Engineer: The target is the probable transcription termination protein NusA from the TACK group, possibly a single domain of it.

Target sequence: MKKSNASQEGLKVRLTGEDMKHISLFEGFTGAAAIDCIVDGENEAIFIVSPGEGGKIRYSAIRRLEQMIKKPVVVIEYSEDPLQFIRNSLSPAKVLEVKMVEHPDGKRTASVTVSASDRGKAIGRGGRVAQRTRALAKRYHGIDNVHIM

Starting binder: MTFEELKKLIRKLSEELAEQFFKGEISFDEFLEKSQELVSKLDNLTVKEMFAINRVQLEVFKETVRRAAQ

Backbone model:
């Protein structure tokens, strides 16, 4: 992703050649349209799919993609609704409520209530699921923080 | 220029880069670099608009790879 330009939101989601290679593989294996991917060194490969595309993705296709790129694969369905996107990002954790809180300084926090039994899933090992959710919410919706309770 | 006109322009320019690659005028790596440079000059696009531009570029990329594999 090109990151040195003065432009704001659009620059954050530009595809590199490597992103296009990964998305091409993803779409070939799954048949689902991806709008973005984030592949970071040793971390998982995250594919953001178009609304409505998540249900057509077979587990076996994801497993084959993981074998080819040698990374775990996470699939998250995009939503124009920031709160729905956060729900999607925390799947499979059971989310009971998501609310947006705007602070006096103009920053926005999404306040997420998860079922008690699923709090661990929503946080993830080493906080990785929560961190990922926070990064994606900022990337696509400009949300400054995601607080899981 | 309207956003639809911008999409058509980006598709056209991306396809021209692919043709330069197939004519041997640029390498595949140069095709990728120039494609990224093409969109790096765009500003003031929303995230949704940039998704649409990404789709155009991805479609050209996929067709280019498909042809190159023949």
């Amino acid at each position: 992703m090109k990151k040195s330009n003065a432009s704001q939101e659009g620059l954050k989601v530009r595809l590199t050649g490597e992103d296009m290679k990964h998305i091409s593989l993803f779409e070939g294996f799954t048949g689902a349209a991806a709008i973005d991917c984030i592949v970071d060194g040793e971390n998982e490969a995250i594919f953001i799919v178009s609304p409505g595309e998540g249900g057509k993705i077979r587990y076996s296709a994801i497993r084959r993609l993981e074998q080819m790129i040698k990374k775990p694969v996470v699939v998250i369905e995009y939503s124009e609704d920031p709160l729905q996107f956060i729900r999607n990002s925390l799947s499979p954790a059971k989310v009971l409520e998501v609310k947006m809180v705007e602070h006096p300084d103009g920053k926005r926090t999404a306040s997420v209530t998860v079922s008690a039994s699923d709090r661990g899933k929503a946080i993830g090992r080493g906080g990785r699921v929560a961190q990922r959710t926070r990064a994606l919410a900022k990337r696509y919706h400009g949300i400054d923080n995601v607080h899981i309770m | 220029m309207t956003f639809e006109e911008l999409k058509k322009l980006i598709r056209k320019l991306s396809e021209e880069l692919a043709e330069q690659f197939f004519k041997g005028e640029i390498s595949f790596d140069e095709f990728l670099e120039k494609s990224q440079e093409l969109v790096s000059k765009l500003d003031n696009l929303t995230v949704k608009e940039m998704f649409a531009i990404n789709r155009v570029q991805l479609e050209v990329f996929k067709e280019t790879v498909r042809r190159a594999a023949q």

Analyst: All structures and outcomes here are computed by a model, with no experiment to confirm them.

Engineer: The first round is L58D+K62Y. In the binder's third helix, L58 packs against target M20 and I23, while K62 touches S24 and forms a salt bridge with E27. What happens?

Analyst: Predicted binding is far weaker, so the starting design stays as the reference. No reliable pose emerges. Putting a charge against nonpolar side chains and removing a salt bridge could both hurt, but their effects can't be separated.

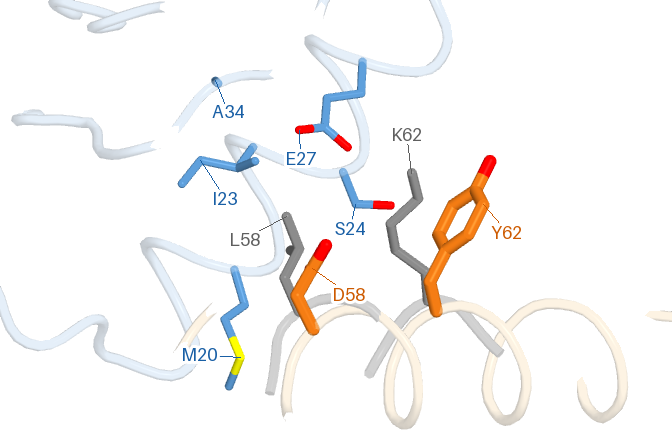
L58D+K62Y laid onto the reference pose near M20, I23, S24 and E27, with old side chains gray, new ones orange and target residues blue. Each close-up shows one of several predicted models, with close polar atoms joined by dashes; a bond that most other predictions lack is treated as absent in the text.

Engineer: What about V39R, in the binder's second helix? The valine's backbone hydrogen-bonds to target R14.

Analyst: It ranks lower. Arginine keeps that bond, packs on target L15 and hydrogen-bonds to its backbone. The extra contacts don't explain the drop, though a positive charge near R14 may be unwelcome.

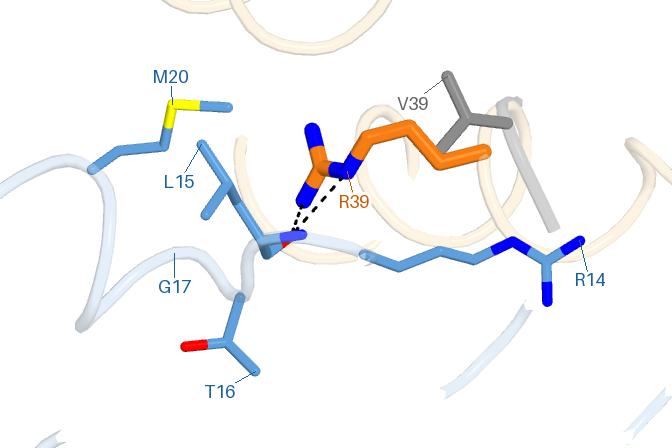
V39R beside target R14, L15 and T16.

Engineer: Suppose L58N alone replaces the leucine lying against target M20 and I23.

Analyst: Computed binding goes down. Asparagine retains only I23, and the pose shifts: the binder gains contacts around target L11, but its N54 loses a hydrogen bond to the V13 backbone. A polar amide probably suits this greasy patch poorly.

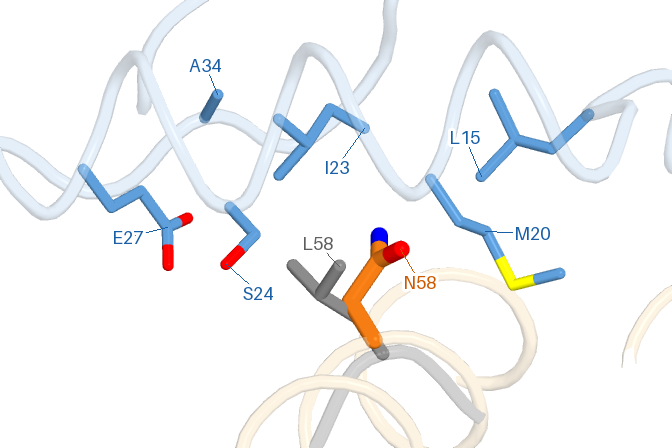
L58N near target M20 and I23.

Engineer: Take R55S+Q57R, in the third helix. R55 has a salt bridge to target E27 and a hydrogen bond to the A34 backbone; Q57 only grazes M20.

Analyst: The ranking is about level, and the reference stands. S55 makes no lasting contact, while R57 packs on target M20 and hydrogen-bonds to the L15 backbone. Gains at one position may offset losses at the other.

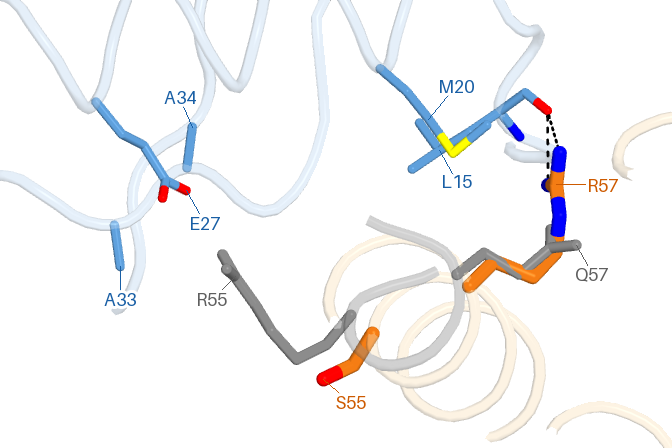
R55S+Q57R among target L15, M20, E27 and A34.

Engineer: And L42I? This binder loop residue hydrogen-bonds to target R14 through its backbone.

Analyst: Predicted binding hardly changes, so leucine stays. Isoleucine makes the same bond, as one might expect for a main-chain contact.

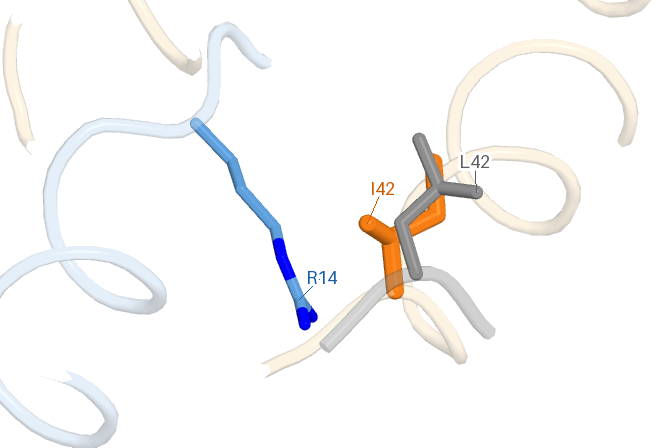
L42I next to target R14.

Engineer: How does F61L fare? The ring, in the binder's third helix, lies across target M20, K21 and S24.

Analyst: It is expected to reduce affinity. Leucine reaches only M20, and binder K62 loses its salt bridge to E27, although binder D29 gains one to K21. The broad ring likely covers this surface better.

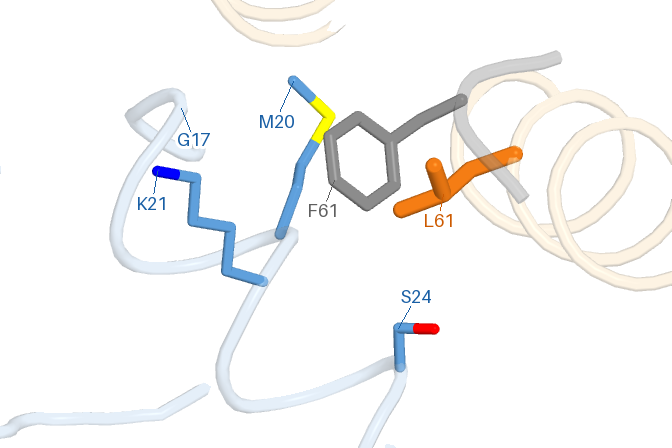
F61L facing target M20, K21 and S24.

Engineer: In the binder's second helix, L32 rests on target G17. What does L32Y do?

Analyst: That is predicted to destabilize the complex. Tyrosine packs on target T16 and G17 and hydrogen-bonds to the G17 backbone. Those contacts leave the loss unexplained; perhaps the ring is too bulky for such a close approach.

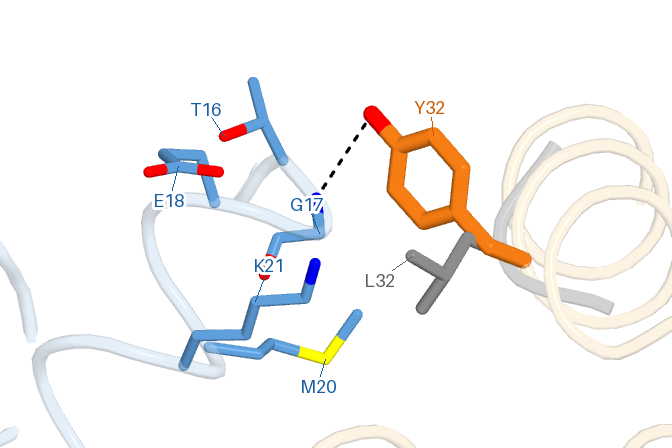
L32Y near target T16 and G17.

Engineer: What of D43E, in the binder loop? The aspartate touches target S7.

Analyst: Predicted binding is stronger, and this becomes the reference. Glutamate gives up S7 and merely brushes target R14. Its longer reach might bring negative charge nearer that arginine, but no steady contact accounts for the gain.

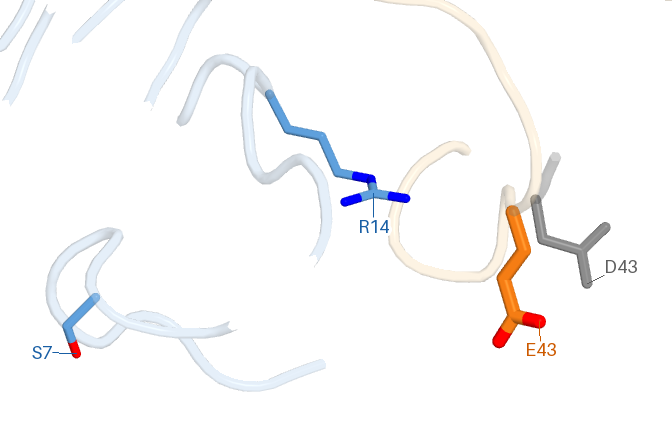
D43E with target S7 and R14.

Engineer: Consider S40V+F61N. Binder S40, in the second helix, has only a glancing contact with target R14, and F61 now packs on M20 and K21.

Analyst: Computed binding falls sharply. The V40 backbone hydrogen-bonds to R14, while N61 keeps only M20, and the bridge from binder K62 to target E27 disappears again. Losing the ring is a plausible cause, given F61L, but S40V could contribute.

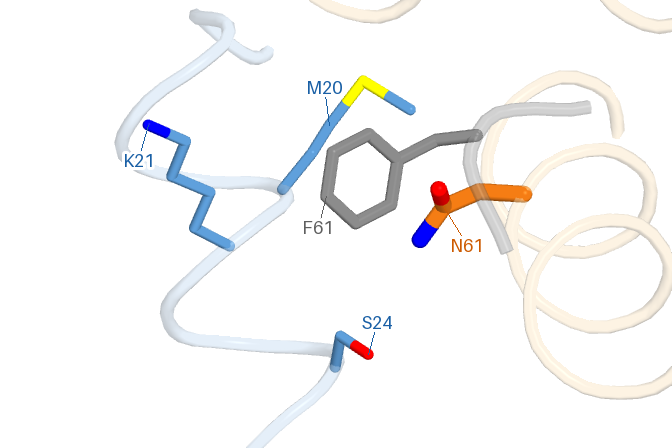
F61N opposite target M20, K21 and S24.

Engineer: How about M50N+N54R, in the third helix? M50 packs on target R14; N54 packs on L15 and hydrogen-bonds to the V13 backbone.

Analyst: The pair ranks below the reference. N50 hydrogen-bonds to the target backbone at L11 and K12, and R54 does so at K12, V13 and I35. R54 also pairs with target D36 but sits near the like charge of R139. The pose moves, and binder V39 and L42 lose their bonds to R14, which may outweigh the additions.

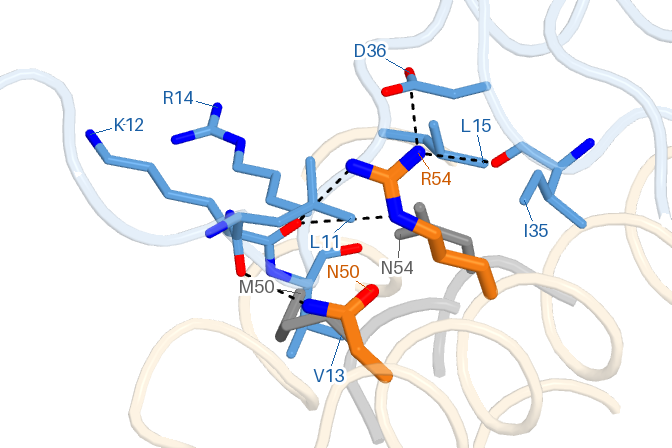
M50N+N54R among target L11, K12, V13, I35 and D36.

Engineer: Binder F51, in the same helix, nestles among target V13, I35, Y78 and Y140. What comes of F51H?

Analyst: A large loss of predicted affinity. Histidine holds on to I35 alone. This hydrophobic, partly aromatic pocket seems to need more than a smaller, polar ring can offer.

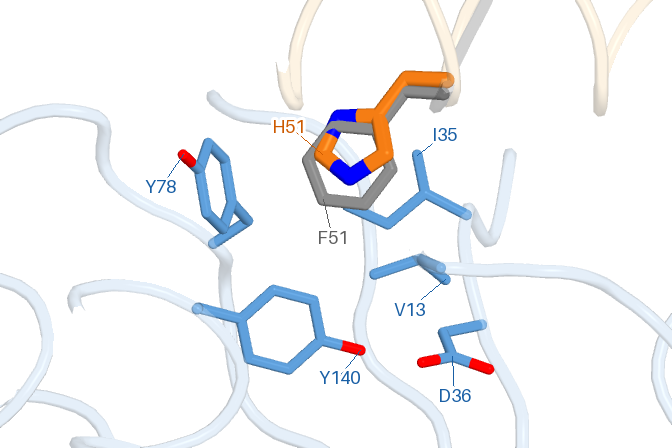
F51H amid target V13, I35, Y78 and Y140.

Engineer: And F61Y, where phenylalanine covers target M20 and K21?

Analyst: Computed binding is essentially unchanged, so the reference keeps phenylalanine. Tyrosine packs on M20, K21 and S24, suggesting that the ring does the work and the hydroxyl is tolerated.

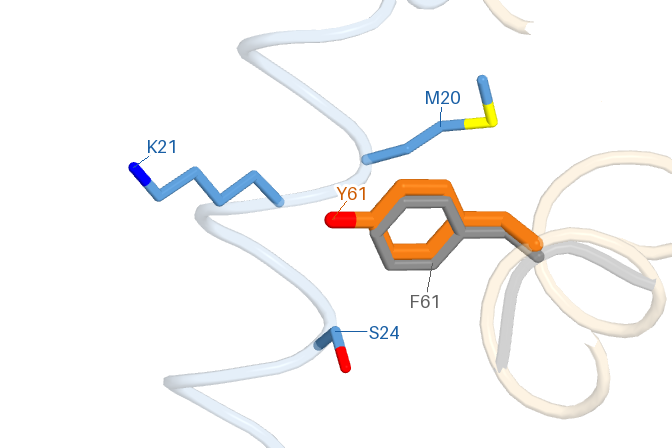
F61Y alongside target M20, K21 and S24.

Engineer: What if L58R replaces the leucine on target M20 and I23?

Analyst: It ranks far lower, and the binder has no dependable placement. A long, charged side chain probably fits badly against this nonpolar patch, in keeping with the earlier polar replacements.

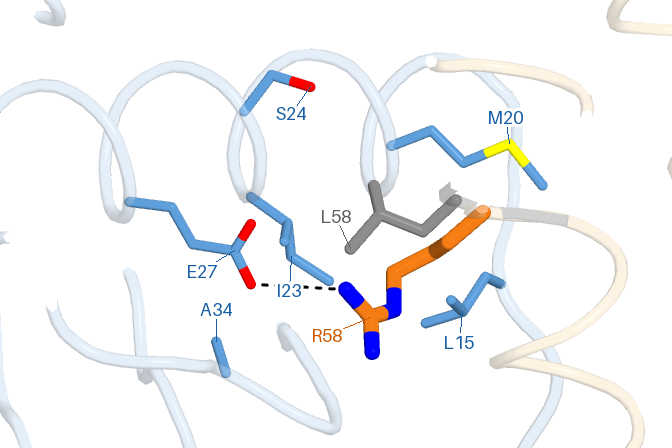
L58R near target M20, I23 and S24.

Engineer: Then F61M, again at the ring over target M20 and K21?

Analyst: Predicted binding weakens. Methionine touches only M20, while binder D29 and L32 pick up contacts with K21. Being hydrophobic appears insufficient here without a flat aromatic face.

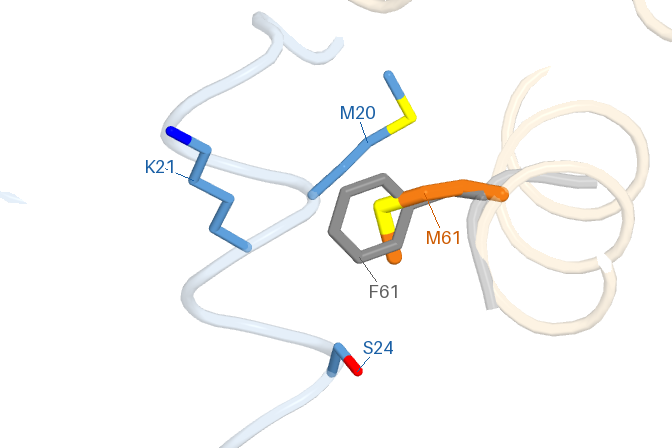
F61M by target M20, K21 and S24.

Engineer: What about N54L+F61I? Binder N54 hydrogen-bonds to the target's V13 backbone and touches L15, and F61 lies on M20 and K21.

Analyst: Together they are predicted to destabilize the complex severely, leaving no trustworthy pose. Leucine's side chain cannot hydrogen-bond and isoleucine has no ring, so either or both could be responsible.

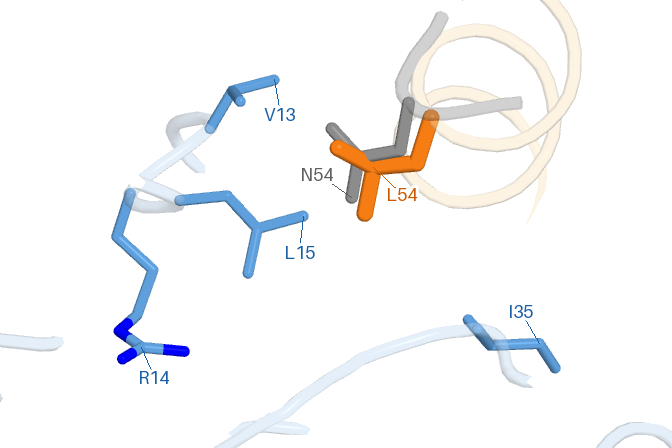
N54L beside target V13, L15 and I35.

Engineer: In the binder's second helix, Q36 packs on target T16. How does Q36E do?

Analyst: It is expected to enhance affinity, and joins D43E in the reference. Glutamate keeps T16 and adds a hydrogen bond to the backbone of G17. That residue lies at the start of a target helix, where an exposed backbone NH would likely welcome a carboxylate.

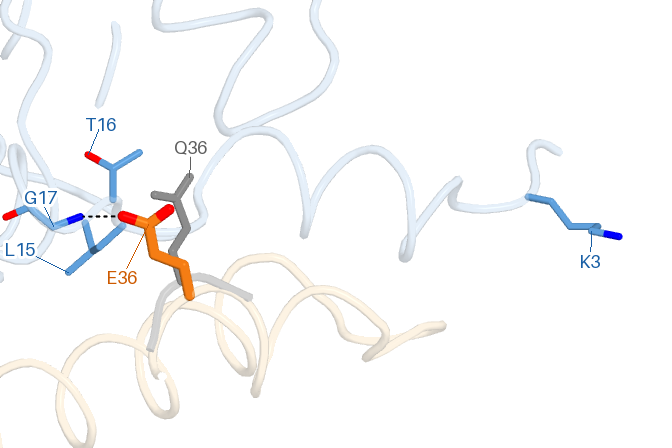
Q36E near target T16 and G17.

Engineer: And E30Q+L58V? Binder E30, in the second helix, has no stable target contact, while L58 packs on M20 and I23.

Analyst: Computed binding goes up, and both mutations are carried forward. Q30 still makes no steady contact, and V58 touches only I23. Nearby, binder N54 gains a hydrogen bond to the target's I35 backbone, R55 packs on I35 and K62 on S24. A smaller, still nonpolar residue may let the helix settle closer, but neither mutation is seen alone, so the credit remains open.

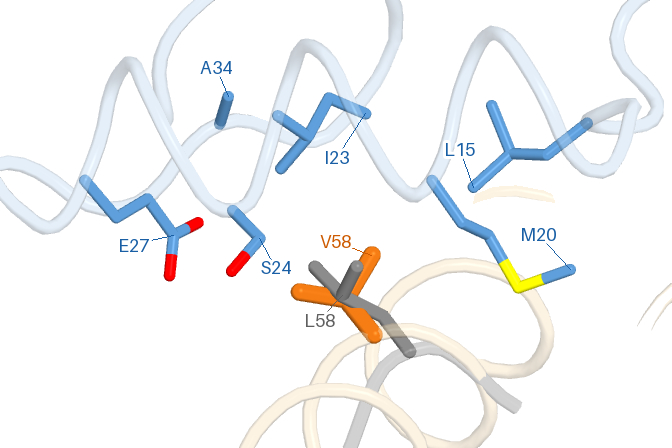
L58V near target M20, I23 and S24.

Engineer: Which design is best overall?

Analyst: The one with E30Q+Q36E+D43E+L58V. It ranks far above the start, and its interface is predicted with confidence.

Final binder: MTFEELKKLIRKLSEELAEQFFKGEISFDQFLEKSEELVSKLENLTVKEMFAINRVQVEVFKETVRRAAQ

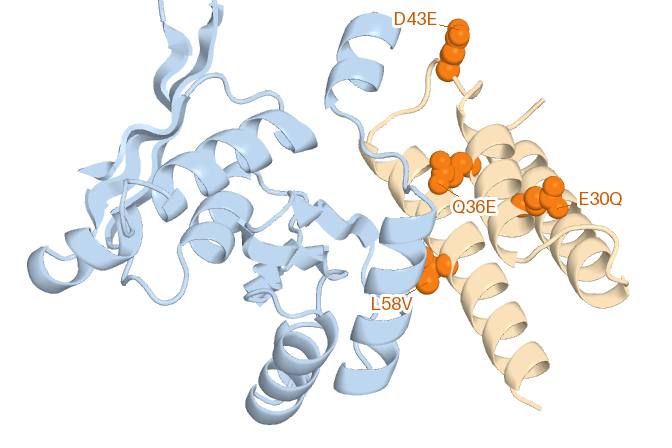
The whole final complex, with the target pale blue, the binder pale orange and the side chains that differ from the start as orange spheres.

Engineer: So what does this target want from a binder?

Analyst: The predictions favor a third helix with phenylalanine at 51, in the pocket of target V13, I35, Y78 and Y140. They favor a compact nonpolar residue at 58 against I23, and phenylalanine or tyrosine at 61 across M20, K21 and S24.

Around that core, the best model has binder N54 bonding to the target backbone, K48 pairing with target E80, and R55 and K62 with E27, although R55 can go with little predicted change when Q57R comes along. Binder positions 39 and 42 hold R14 through their backbones. Glutamate is favored at 36, beside target G17, and less explicably at 43.

The predictions argue against polar or charged residues at 58, histidine at 51 and losing the ring at 61. They also disfavor tyrosine at 32 and arginine at 39, where added contacts come with weaker computed binding.